Researcher: The target is a TetR family transcriptional regulator from Actinomycetes.

Target sequence: MTKSDRTTTGDRTATRDKERTRRAILDAAEAVFTERGANVALADIAVAAGVTKSGLMHHFPHREALVNGVAEHILTRLHEEVRAQIDLSENRPGKFTRAYIRAFTGDSEYVKRVLAPTSLITTLGTSPEREALYERDARILADAFAADGLPHTRVLLIRYATEGLAVAAASPYLSDEDLETARAELLAMTEVE

Starting nanobody, numbered sequentially: QVQLVESGGGLVQAGGSLRLSCAASGYTSSLASMGWFRQAPGKEREGVAAMLLSDGSTLYADSVKGRFTISRDKGKNTVYLQMDSLKPEDTATYYCAAGSHIYFFLGPDHWGQGTQVTVSS

Computed backbone of the complex, before any changes:
Amino acid sequence: MTKSDRTTTGDRTATRDKERTRRAILDAAEAVFTERGANVALADIAVAAGVTKSGLMHHFPHREALVNGVAEHILTRLHEEVRAQIDLSENRPGKFTRAYIRAFTGDSEYVKRVLAPTSLITTLGTSPEREALYERDARILADAFAADGLPHTRVLLIRYATEGLAVAAASPYLSDEDLETARAELLAMTEVE
Amino acid sequence: QVQLVESGGGLVQAGGSLRLSCAASGYTSSLASMGWFRQAPGKEREGVAAMLLSDGSTLYADSVKGRFTISRDKGKNTVYLQMDSLKPEDTATYYCAAGSHIYFFLGPDHWGQGTQVTVSS
């Protein structure tokens, strides 16, 4: 162990620890809100995150800031799921749309939980900040589908069928076999002749 | 406007390594993603690696996964592509690209001039 490396490593570690702490708070808050509702005391969330209440308040000064952060965190995690399904080497229309189908009709426990009828995102309620957040997210998705090189009407059908299947898969009304059949058909619809 | 300048290309033996750099300048605060494309002669351009600038998360083409690493110097607006275990099939012109959209491959707004990587047997 040498003293010469400690200062530079410590600065980078502290910055990464701060970012990791913010993410840990949001992960914990999302889990606690899902289980117990959004009215849980901030101190309980701090305990769940492994931080002090003052440490939590450094990142999120008020409950509404934390609620807004959790809403944004859910959307970020959904985008992480979609990005994980992208095949960068593809050079044909439908690259994004296929990734979207795979992410939303696949085996992700996170996607299933978020889209369940009693999902946290539907129970957080509205505010001007959350409305603006959802509008920005809608533009991100609209731009991605529009740039994907498939005919607009086809994309509309595929997108909303995919979202409907994802919701239904979180319920007993859709069998795994029917989900797989529908997923295969949606993927086939993304291929050009 | 944003300018991207690549460097680090060259000739290397199979199994060797190269490190590409891309320095971004200008109005870089609008960028959401940066990454690398490549194009071999007679082939279509393909995505190689991408990074989301907000959280540093990465994505790789299957053909380079495990061999290539995208990274950045957050303070310098510079991204790097470390290319290890190079194969003749990696021979291409490599382009740095950047965009304002988190789905990088859908249409980068800015392109570098390209740097040649040649891997000999």

Modeller: Every structure and binding effect here is a prediction; none comes from measurement.

Researcher: Does I to G at position 102, in the binder's CDR3, give enhanced predicted affinity over the starting design?

Modeller: No, greatly diminished. I102 rests against the target's H79 and I140, whereas the glycine variant has no reliable docking position. Removing the side chain probably empties an important hydrophobic contact. The start remains the working design.

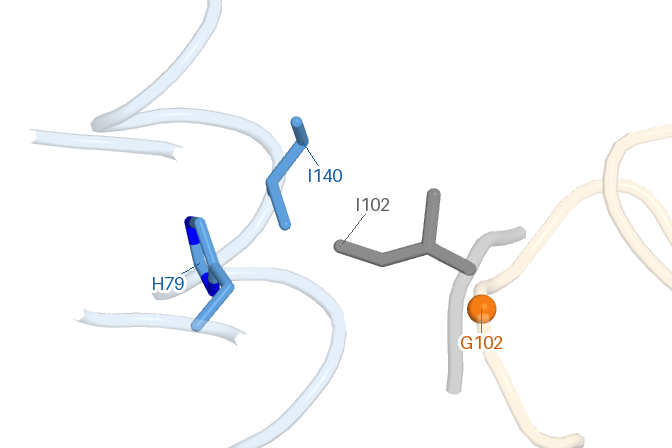
I to G at binder position 102, overlaid on the earlier pose near H79 and I140, with the old side chain gray, the new orange and target residues blue. In every panel, a dashed line is a polar contact in that particular model; the description keeps to bonds found in a majority of the models.

Researcher: Would Y to N at position 103, also in CDR3, disrupt binding?

Modeller: Yes, severe disruption is predicted. Y103 hydrogen-bonds to the target's H79 and lies against V82, R83, I86 and F96. With asparagine, no convincing complex emerges. It can form hydrogen bonds, but presumably lacks the reach and surface to cover this largely nonpolar patch. Tyrosine stays.

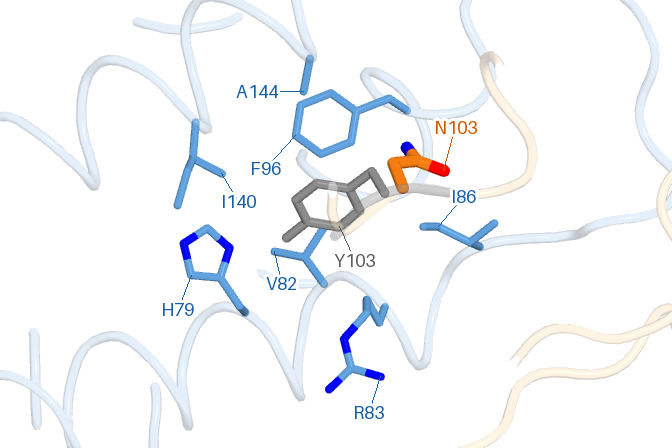
Y to N at position 103, overlaid on the earlier pose near target H79, V82, R83, I86 and F96.

Researcher: Is Y in place of I at position 102 expected to keep, gain or lose binding?

Modeller: It is likely to lose a great deal. Isoleucine's fit against the target's H79 and I140 again gives way to an uncertain pose. Since both shrinking and enlarging this residue hurt, the site seems to need a particular size and shape. Isoleucine stays.

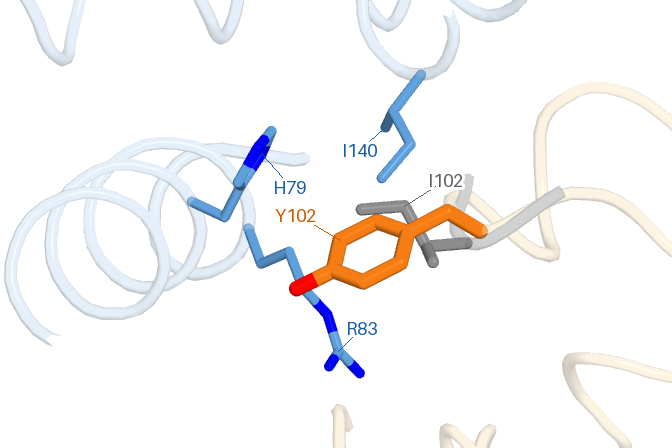
I to Y at position 102, with target H79, R83 and I140.

Researcher: Should S to G at position 33, in CDR1, bind worse than the working design?

Modeller: No, it is predicted to bind far better. Neither residue holds a contact with the target. Elsewhere, binder E46 gains target S89, H101 gains D143 and Y103 gains A144, while E44 loses its hydrogen bond to N91 and F105 leaves K95. Glycine may let the neighbouring loops settle differently, but the contacts do not establish a cause. This becomes the working design.

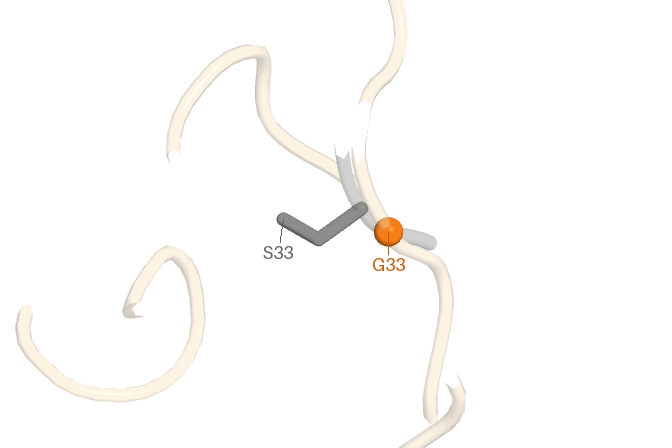
S to G at position 33, with no target residue near enough to draw.

Researcher: Should G to K at position 107, in CDR3, go into affinity maturation?

Modeller: Yes, it seems to boost predicted binding. Glycine has no lasting contact, and lysine just grazes the target's A147. A positive charge might suit the nearby acidic D143 and D148, but no salt bridge appears, so that is conjecture. K107 joins the working design.

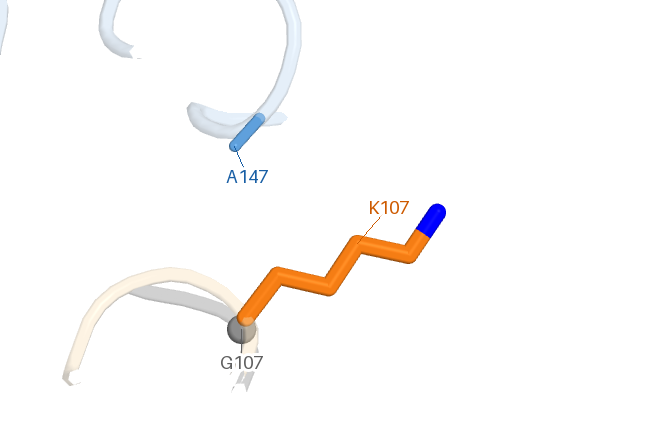
G to K at position 107, with target A147.

Researcher: True or false: combining L to I at position 31, L to S at 52 and K to Y at 107 weakens binding.

Modeller: True, it is predicted to be much weaker. CDR1 position 31 stays clear of the target, and CDR2 position 52 gives up its contact with target R83. Y107 spreads over D143, A144 and A147, but the binder moves, and its H101 loses I140 and A144. The new ring may displace the loop, though no single mutation can be blamed. None is kept.

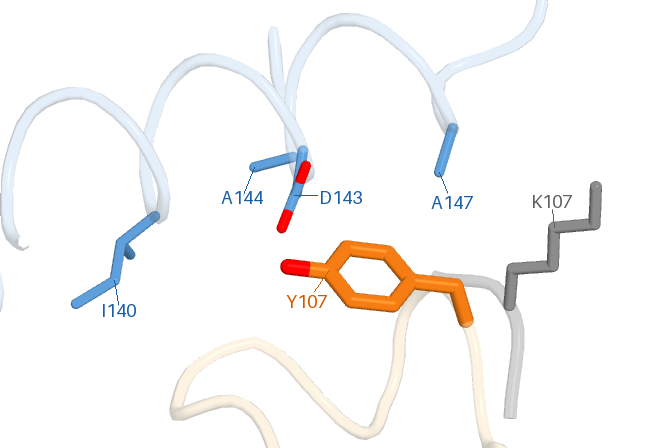
K to Y at position 107, with target I140, D143, A144 and A147.

Researcher: Do S to G at position 29, S to T at 57 and I to F at 102 together enhance affinity?

Modeller: No, predicted affinity is diminished. Position 29 remains out of contact, and 57 still skims target R83. F102 retains H79 and I140, but binder H101 loses D143 and I140, including a hydrogen bond to the I140 backbone. Crowding by the ring would fit the tyrosine result at 102, although this variant does not isolate it. The working design stands.

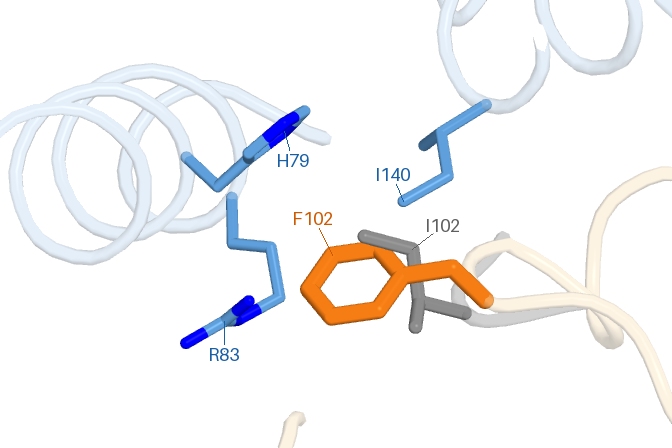
I to F at position 102, with target H79, R83 and I140.

Researcher: Would H to N at position 101, F to Y at 105 and L to I at 106, all in CDR3, disrupt binding?

Modeller: No, they enhance predicted binding. N101 keeps the hydrogen bond to the target's I140 backbone while releasing D143 and A144. Y105 covers I86 and L88 as phenylalanine does. I106 retains K95 and F96 and trades A144 for A147 and D148. Binder K107 also settles against A147, while Y103 loses I86. The loop may sit more snugly, but the credit belongs to the set, and all three are carried forward.

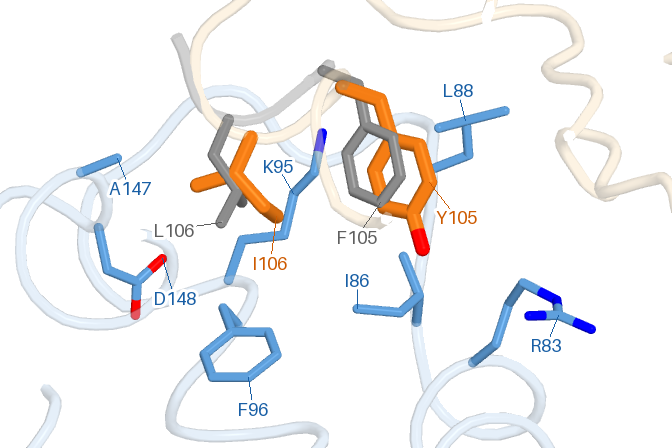
L to I at position 106 and F to Y at 105, with target I86, L88, K95, F96, A147 and D148.

Researcher: Is D to E at position 55, in CDR2, expected to keep, gain or lose binding?

Modeller: It is likely to keep it. D55 sits near the target's E80, a pairing of like charges, while glutamate has no persistent contact. Escaping that pairing brings no evident benefit, so the repulsion may be weak. D55 remains.

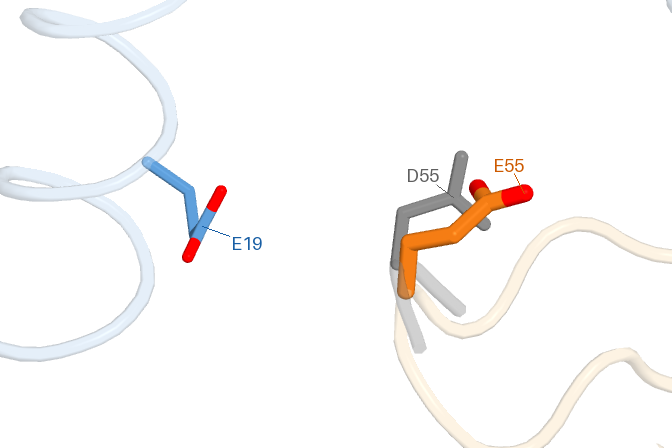
D to E at position 55, with target E19.

Researcher: Should A to T at position 50, in CDR2, bind worse than the working design?

Modeller: No, the prediction is about the same. Threonine turns alanine's glancing contact with target L88 into a fuller one, while binder S57 loses a hydrogen bond to R83. These changes may offset each other, or both may matter little. Alanine stays.

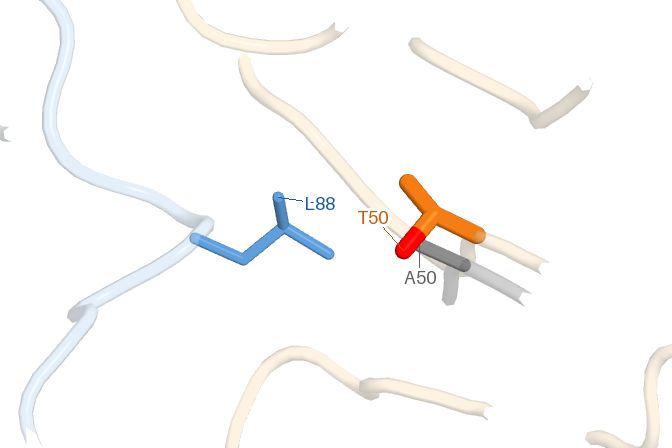
A to T at position 50, with target L88.

Researcher: Should Y to Q at position 105 go into affinity maturation?

Modeller: It is optional, since predicted binding seems unaffected. Glutamine still lies against the target's I86 and L88, and a hydrogen bond involving backbone forms with K95. Binder Y103 gains R83 and I86, I106 gains I86, and N101 loses its packing against I140. An aromatic ring therefore looks dispensable at 105, though the working design retains tyrosine.

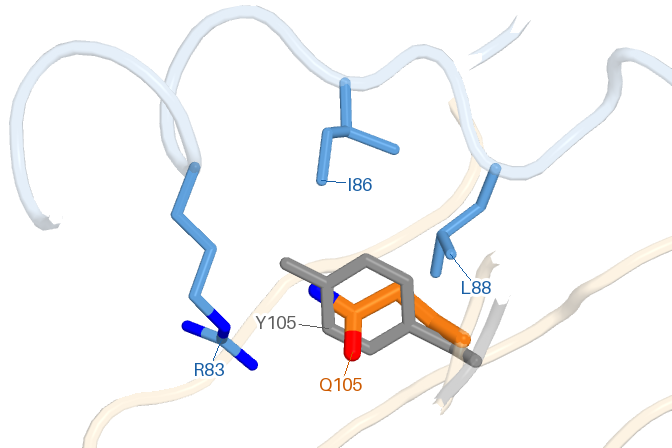
Y to Q at position 105, with target R83, I86 and L88.

Researcher: True or false: S to G at position 57, in CDR2, makes a weaker binder.

Modeller: False, its predicted binding barely shifts. Serine hydrogen-bonds to the target's R83, which glycine merely brushes. That bond seems worth little, perhaps because water can satisfy the same groups. The working design is unchanged.

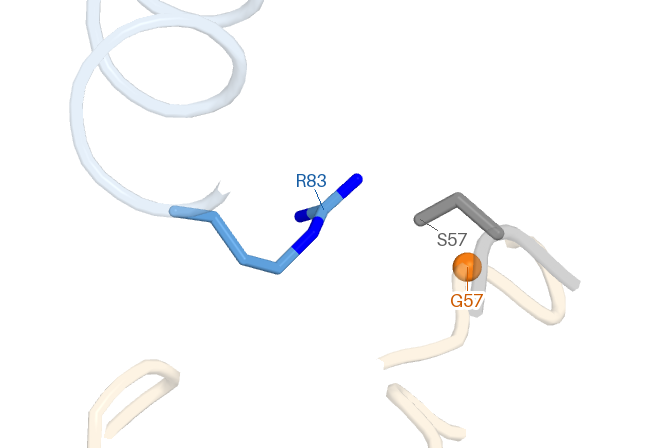
S to G at position 57, with target R83.

Researcher: Does the variant with N to R at position 101, Y to V at 103 and Y to K at 105 show enhanced affinity?

Modeller: No, predicted affinity is sharply diminished. The original residues hold the target's I140 backbone, the patch around H79 and F96, and I86 and L88, respectively. The variant cannot be placed with confidence. Losing Y103 is a plausible cause, given the asparagine result there, but two positive charges also arrive beside nonpolar surface. All three are dropped.

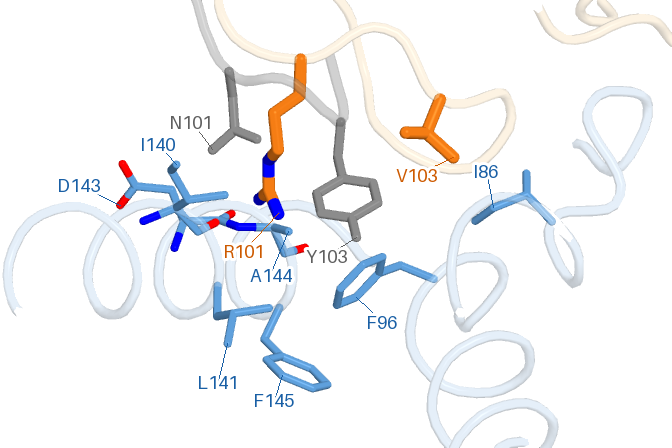
N to R at position 101 and Y to V at 103, overlaid on the earlier pose near target F96, I140, D143 and A144.

Researcher: Would returning N to H at position 101 disrupt binding?

Modeller: No, modelled binding looks undisturbed. Histidine preserves the hydrogen bond to the target's I140 backbone and regains D143 and A144, while binder S57 loses its bond to R83. Either polar residue seems adequate, suggesting that the earlier three-mutation gain owes more to positions 105 and 106. N101 remains.

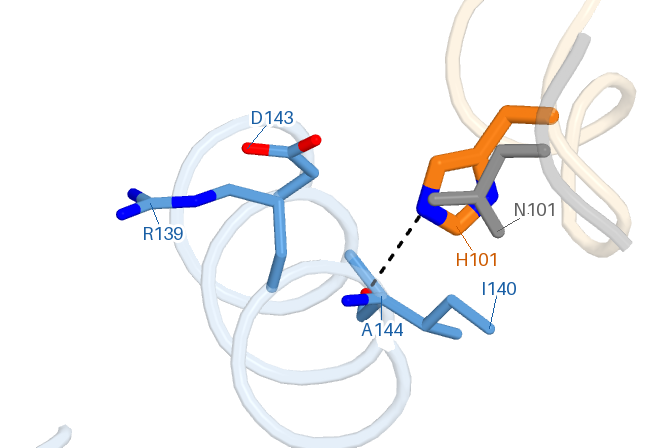
N to H at position 101, with target R139, I140, D143 and A144.

Researcher: Is L to F at position 52, in CDR2, expected to keep, gain or lose binding?

Modeller: It is likely to lose binding. Leucine now only grazes the target's R83, and phenylalanine presses more fully against it. Binder R45 gains a hydrogen bond involving backbone with N91, but I106 loses D148. The bulkier ring may nudge the binder from its preferred seat. Leucine stays.

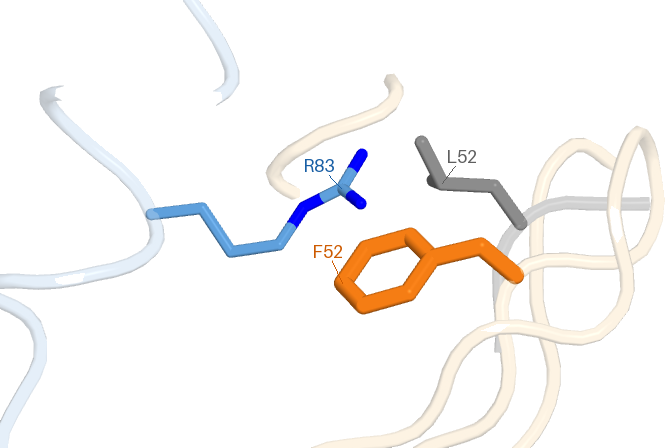
L to F at position 52, with target R83.

Researcher: Should S to Y at position 54, in CDR2, bind worse than the working design?

Modeller: No, it is predicted to bind about as well. Serine makes no stable contact, and tyrosine only just reaches the target's T76. This peripheral position apparently has room for a ring but little for it to grip. Serine is retained.

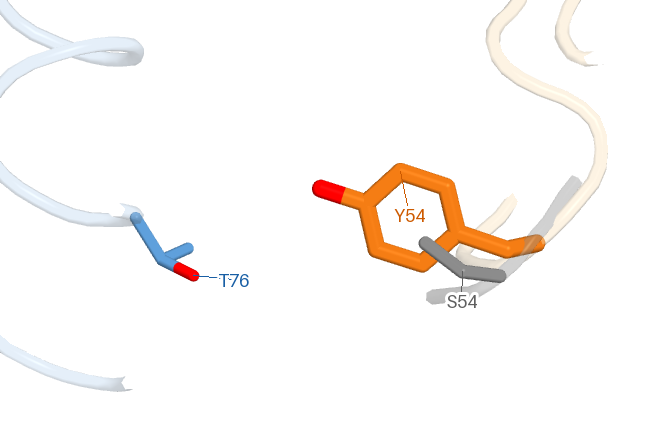
S to Y at position 54, with target T76.

Researcher: Should N to M at position 101, I to E at 102 and Y to V at 103 go into affinity maturation together?

Modeller: No, they seem to undermine predicted binding badly. M101 and E102 disengage from the target. V103 keeps I140 and gains a hydrogen bond involving backbone with R83, but abandons H79, V82, F96 and A144. The binder repositions, with L59 losing target L88 and I106 losing K95 and A147. New hydrogen bonds from framework E44 and R45 to target N91 apparently cannot replace that core. Individual effects are inseparable, and none is kept.

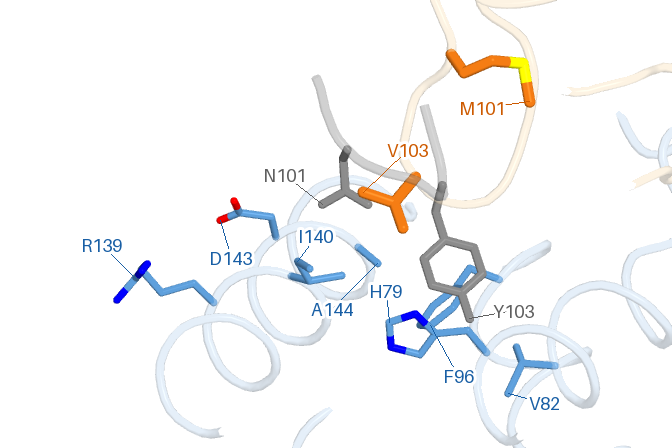
Y to V at position 103 and N to M at 101, with target H79, V82, F96, I140 and A144.

Researcher: True or false: D to S at position 55 makes a weaker binder.

Modeller: False, predicted binding hardly moves. Serine removes the negative charge near the target's E80 and makes no regular contact, while binder S57 loses its bond to R83. As with glutamate, relieving the charge pairing seems to matter little. D55 stays.

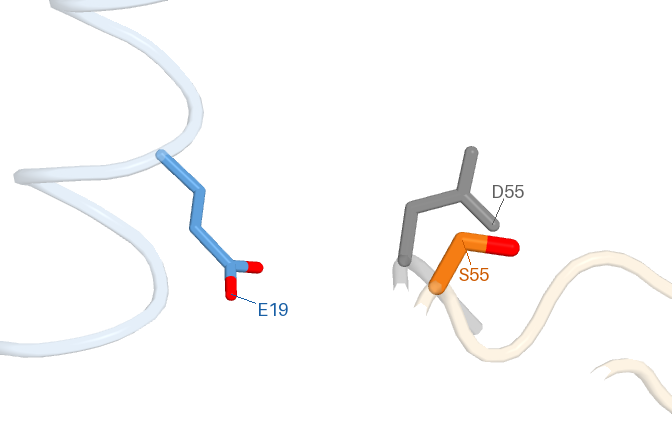
D to S at position 55, with target E19.

Researcher: Which design is best overall?

Modeller: The working design, carrying G33, N101, Y105, I106 and K107. It has a confidently modelled interface and is predicted to bind far better than the start.

Final sequence: QVQLVESGGGLVQAGGSLRLSCAASGYTSSLAGMGWFRQAPGKEREGVAAMLLSDGSTLYADSVKGRFTISRDKGKNTVYLQMDSLKPEDTATYYCAAGSNIYFYIKPDHWGQGTQVTVSS

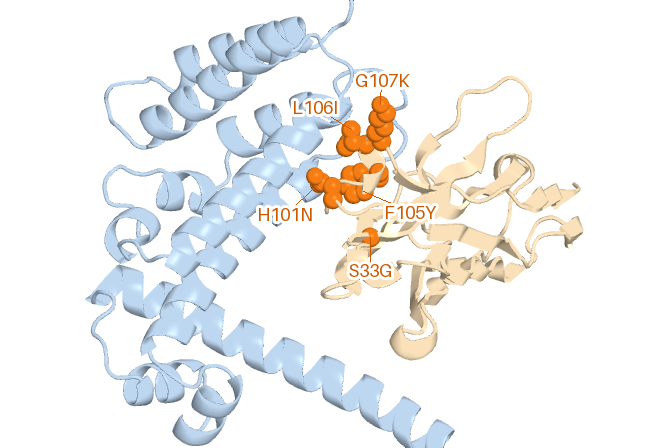
The final complex, with the target pale blue, the binder pale orange and side chains that differ from the start as orange spheres.

Researcher: What does this target want from a binder?

Modeller: The predictions favor a CDR3 fitted closely to the target's helices. Binder position 101 suits asparagine or histidine, bonding to the I140 backbone. Position 102 favors a medium, branched hydrophobic side chain, isoleucine, against H79 and I140. Position 103 favors tyrosine, which bonds to H79 and covers V82, F96, I140 and A144. Position 105 accepts tyrosine or glutamine over I86 and L88, while isoleucine at 106 meets K95 and F96. Lysine at 107 and glycine at 33 each help, for reasons the contacts leave open.

Outside CDR3, binder G47 pairs backbones with target L88, and L59 lies against R83, I86 and L88, though neither position is varied here. Positions 50, 54, 55 and 57 tolerate the single mutations tried, without gain. The predictions argue against glycine or aromatic rings at 102, short side chains at 103, phenylalanine at 52, and added edge contacts that come at the expense of the CDR3 core.